Antibody Fv mutations against a Listeria 3-demethylubiquinone-9 3-methyltransferase

Target: MAKLYSYLSYTNAKEALAYYEKVFGATKIVRVPVGEEQAEAFGMEKEHLEDTTIHASFTILGAELFCSDNFKGDLINGNQIWLMLDVNSEDEEAARKADMFFERVQDSGTVDVTMPYVEQFWGGKMGQFVDQYGIGWMLHSQPYSKLEN

Starting Fv, numbered sequentially along each chain: VH: QVQLVQSGGGVVQPRRSLRLSCAASGFTFSDYDMHWVRQAPGKGLEWVAVIYHSLDVKYYADSVKGRFTVSRDNSKNTLYLQMNSLRAEDTSVYYCAREDFYYLDDDEYYDYLSTWGQGTLVTVSS VL: QPVLTQPPSASGSPGQRVTISCSGSSSNTGFLGINWYQQLPGTAPKLLIYSSYKRASGVPDRFSGSKSGTSASLAISGLQSEDEAVYYCAAILFRRKPRAVFGGGTKLTVL

All structures and binding outcomes here come from computation, not measurement.

1. Heavy-chain V57S, Y103L and Y109F were tried first. V57, in CDR-H2, lay against target K14, E15 and A18; in CDR-H3, Y103 met target G25 and R104, and Y109 met R104. The candidate was predicted to perform far worse than the starting design. It could not be placed reliably, perhaps because serine covered less of the target helix than valine, though either tyrosine mutation could have contributed.

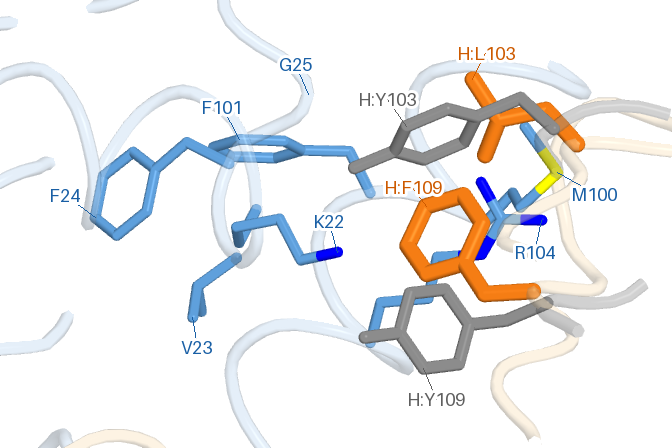
Heavy-chain Y103L and Y109F overlaid on the earlier pose near target K22, G25, M100 and R104, with old side chains gray, new ones orange and target residues blue. These views use one predicted model apiece and draw its polar contacts as dashes; only those that persist from model to model count as bonds in the text.

2. Heavy-chain Y52R, D56Y and V57G altered CDR-H2, where Y52 rested on target A18 and K22, D56 grazed K14, and V57 covered K14, E15 and A18. The modelled interaction was far weaker than that of the incumbent, still the starting design. No dependable pose emerged. Arginine may have been repelled by K22, and glycine removed the valine's nonpolar surface.

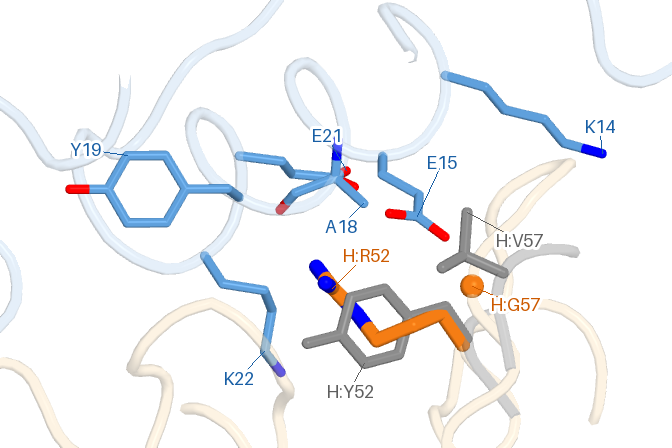
Heavy-chain Y52R and V57G overlaid on the earlier pose beside target K14, E15, A18 and K22.

3. Heavy-chain Y103E, E108Y and D111Y rearranged CDR-H3. Y103 contacted target G25 and R104, while E108 only brushed M100 and D111 only brushed K22. The predicted effect on binding was favorable, and this candidate became the incumbent. Heavy-chain E103 made no lasting contact, but Y108 lay across target M100, E103, R104 and D107, hydrogen-bonding to the last. Y111 leaned on K22 and hydrogen-bonded to its backbone and to R104. The added rings probably outweighed the loss of heavy-chain D107's salt bridge to target R96, although no mutation was tested alone.

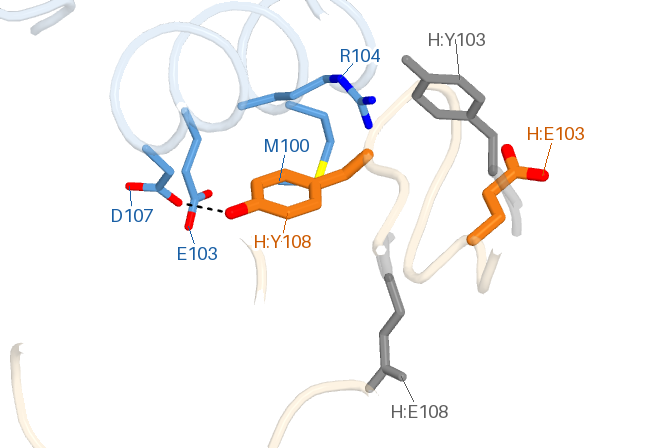
Heavy-chain Y103E and E108Y near target M100, E103, R104 and D107, with the old binder overlaid on the new pose.

4. Heavy-chain Y108D and Y109S came with light-chain R95G in CDR-L3. Y108 spanned target M100, E103, R104 and D107, Y109 touched R104, and R95 hydrogen-bonded to the backbone of target G109. The mutations were expected to weaken binding, and the incumbent stayed. Neither new heavy-chain residue held a contact, and the glycine only skimmed target Y19, T110 and Q132. The shorter residues probably could not reach their predecessors' partners.

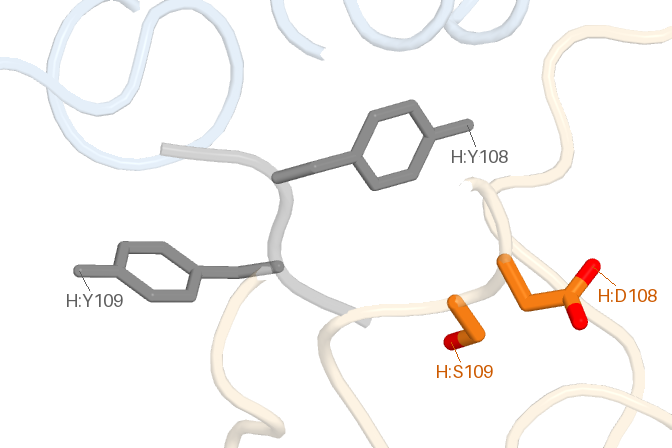
Heavy-chain Y108D and Y109S, with the old binder overlaid on the new pose and no target residue near enough to draw.

5. Heavy-chain D33L and Y111R were combined with light-chain F94S. All three sites engaged target K22: D33, in CDR-H1, by a salt bridge, Y111 by packing and a backbone hydrogen bond, and F94 by packing. Y111 also bonded to target R104, and F94 touched V23. The candidate was predicted to fall far below the incumbent. Its placement was uncertain, plausibly because the lysine lost an acidic partner and two rings while gaining a positive neighbour.

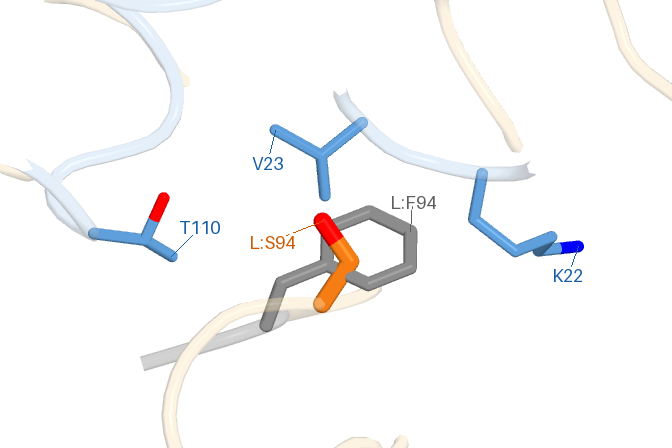
Light-chain F94S overlaid on the earlier pose near target K22, V23 and T110.

6. Heavy-chain Y52W joined light-chain L32K and F94L. Y52 sat on target A18 and K22, L32 in CDR-L1 on target D107 and S108, and F94 on K22 and V23. The computed interaction was stronger than the incumbent's, and all three mutations were carried forward. W52 added target Y19 to its contacts, K32 retained D107, and L94 retained K22. Light-chain R95 now met target T110, and the R96 backbone bonded to Q132. Broader coverage by tryptophan and a lysine beside an aspartate may both have helped, though no salt bridge appeared there.

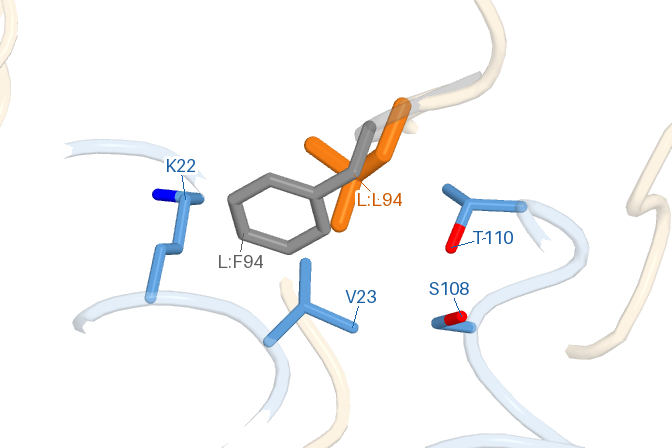
Light-chain F94L beside target K22, V23, S108 and T110.

7. Heavy-chain D56N, D106E and Y109R changed two residues without stable contacts, plus the tyrosine on target R104. The predicted effect was neutral, so the incumbent remained. E106 reached target M100, while N56 and R109 held no consistent contact. The tyrosine's contact was apparently dispensable in this combination.

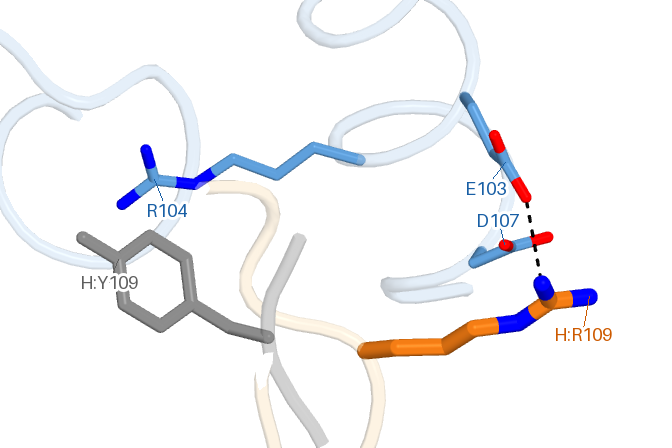
Heavy-chain Y109R near target E103, R104 and D107.

8. Heavy-chain Y109R was paired with light-chain R95K and K97P. Y109 touched target R104, R95 touched T110, and K97 had no regular partner. Binding was expected to be essentially unchanged, and the mutations were not kept. R109 lay against R104 despite their like charges, K95 grazed target S108, G109 and T110, and P97 stayed unengaged. The bond to Q132 disappeared, perhaps offset by new hydrogen bonds from heavy-chain Y59 to target E15 and from the heavy-chain D107 backbone to R104.

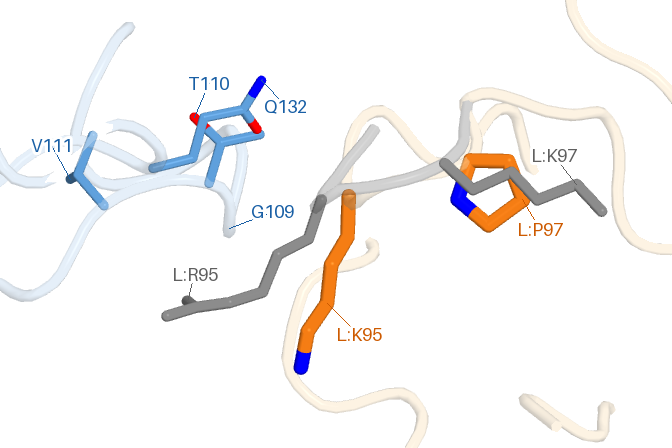
Light-chain R95K and K97P near target G109, T110, V111 and Q132.

9. Heavy-chain L55I and Y109P accompanied light-chain K32R. L55, in CDR-H2, nestled against target K14, L17 and R31, Y109 against R104, and K32 against target D107. The candidate was predicted to perform far worse than the incumbent. With no trustworthy pose, the cause was unclear. Isoleucine branches closer to the backbone and may have fitted poorly, or proline may have distorted CDR-H3.

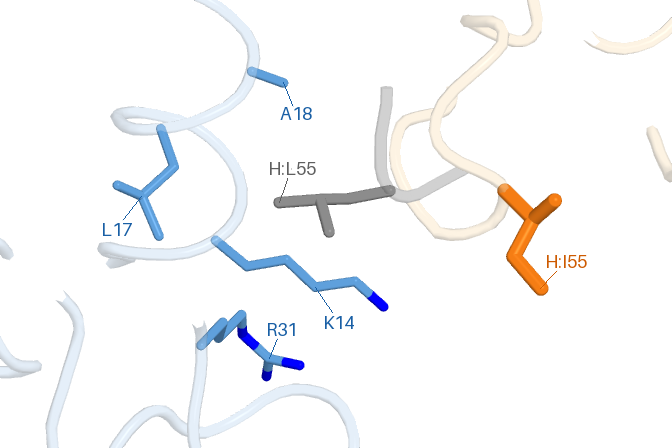
Heavy-chain L55I overlaid on the earlier pose among target K14, L17, A18 and R31.

10. Heavy-chain L55I and Y108N were tried with light-chain R95F. L55 contacted target K14, L17 and R31, Y108 by now only skimmed target E103 and D107, and R95 met T110. The modelled interaction was much weaker than the incumbent's. The binding geometry was again unresolved. Sharing L55I with the previous candidate cast suspicion on that mutation without isolating it.

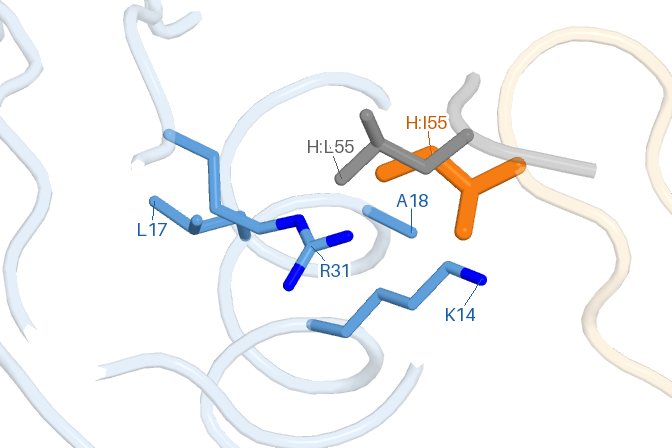
Heavy-chain L55I beside target K14, L17, A18 and R31.

11. Heavy-chain Y59V and Y109M came with light-chain L94I. Y59, in CDR-H2, rested on target E15, Y109 on R104, and L94 on K22. The predicted effect was strongly unfavorable, with no well-defined complex. Since arginine had been tolerated at heavy-chain 109, losing that ring seemed an insufficient explanation; the two beta-branched replacements may have fitted badly.

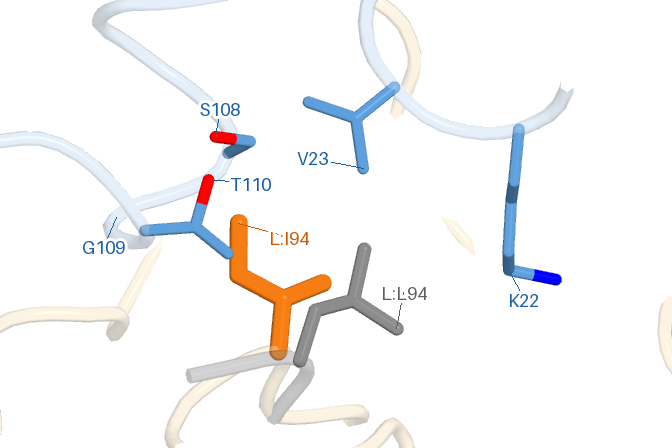
Light-chain L94I overlaid on the earlier pose near target K22, V23 and T110.

12. Heavy-chain S54D, Y110N and Y111I spanned CDR-H2 and CDR-H3. S54 touched target A18 and hydrogen-bonded to E21, Y110 had no persistent contact, and Y111 held K22 by side chain and backbone. The mutations were expected to weaken binding greatly, and no credible pose was found. Aspartate would likely repel E21, and isoleucine has no hydroxyl to bond with the K22 backbone.

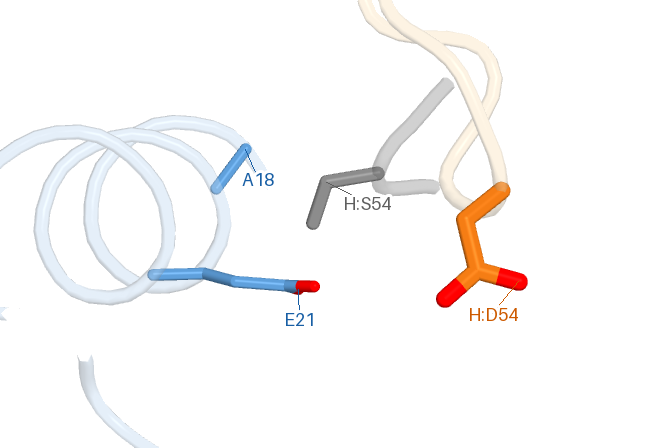
Heavy-chain S54D overlaid on the earlier pose beside target A18 and E21.

13. Heavy-chain S54G, Y59F and E99K replaced the serine bonded to target E21, the tyrosine on E15, and the CDR-H3 glutamate salt-bridged to K22. The candidate was predicted to do far worse than the incumbent and could not be positioned with confidence. Charge reversal beside K22 was a likely cause, though two hydroxyls were also removed.

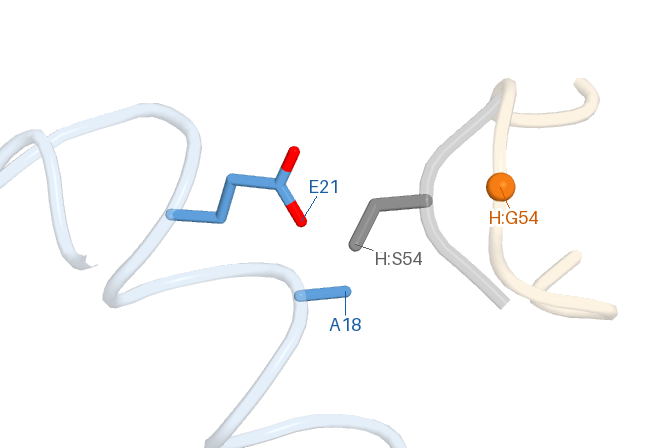
Heavy-chain S54G overlaid on the earlier pose beside target A18 and E21.

14. Heavy-chain D33V was combined with light-chain R95N and R96F. D33 formed a salt bridge with target K22, R95 touched T110, and the R96 backbone bonded to Q132. The computed interaction was far weaker than the incumbent's, and no reliable pose resulted. As with D33L, losing the charge partner of K22 offered an explanation, though the CDR-L3 mutations could also have mattered.

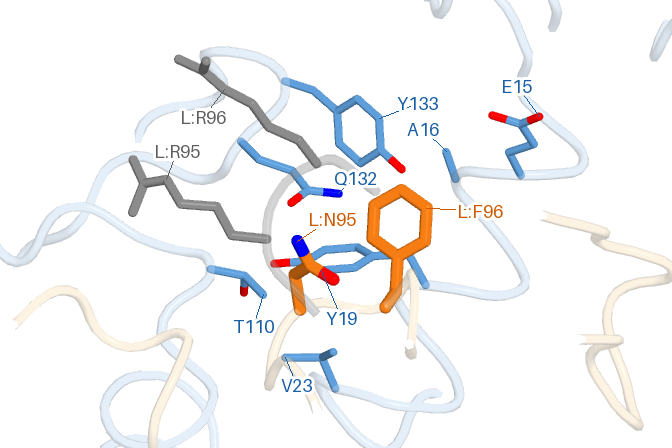
Light-chain R95N and R96F overlaid on the earlier pose near target Y19, V23, T110 and Q132.

Candidate 6 was the best design, predicted to bind far better than the start through a confidently modelled interface. It carried heavy-chain Y52W, Y103E, E108Y and D111Y, and light-chain L32K and F94L.

Final Fv: VH: QVQLVQSGGGVVQPRRSLRLSCAASGFTFSDYDMHWVRQAPGKGLEWVAVIWHSLDVKYYADSVKGRFTVSRDNSKNTLYLQMNSLRAEDTSVYYCAREDFYELDDDYYYYYLSTWGQGTLVTVSS VL: QPVLTQPPSASGSPGQRVTISCSGSSSNTGFKGINWYQQLPGTAPKLLIYSSYKRASGVPDRFSGSKSGTSASLAISGLQSEDEAVYYCAAILLRRKPRAVFGGGTKLTVL

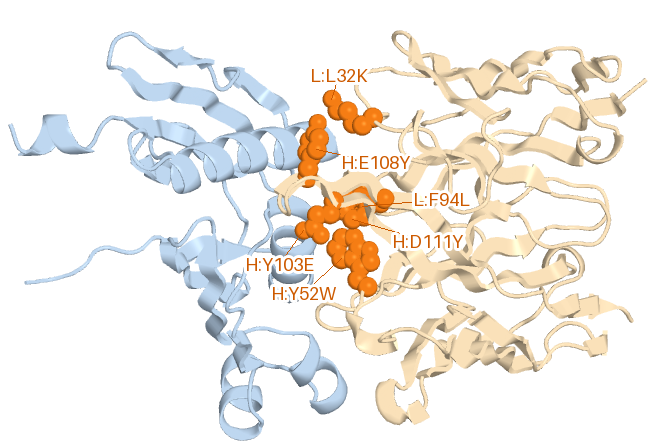
The final complex, with the target pale blue, the binder pale orange and side chains differing from the start as orange spheres.

The predictions favored surrounding target K22 with acids at heavy-chain 33 and 99, large aromatics at heavy-chain 52 and 111, and leucine at light-chain 94. Along the same helix, they favored heavy-chain S54 as a small hydrogen-bond partner for target E21, with L55, V57 and Y59 covering K14, E15, L17 and A18. On the other helix, the preferred design placed heavy-chain D107 and Y109 against target M100 and R104, with Y108 nearby and light-chain K32 beside target D107. Arginine was tolerated at heavy-chain 109, and only basic residues at light-chain 95, near target T110, appeared in candidates that held level or improved.

The predictions disfavored removing acids or adding positive charge around K22, placing an acid opposite E21, shrinking heavy-chain V57 or Y108, and substituting isoleucine at heavy-chain 55 or light-chain 94. Every candidate carried three mutations, so these preferences for individual positions remained inferences.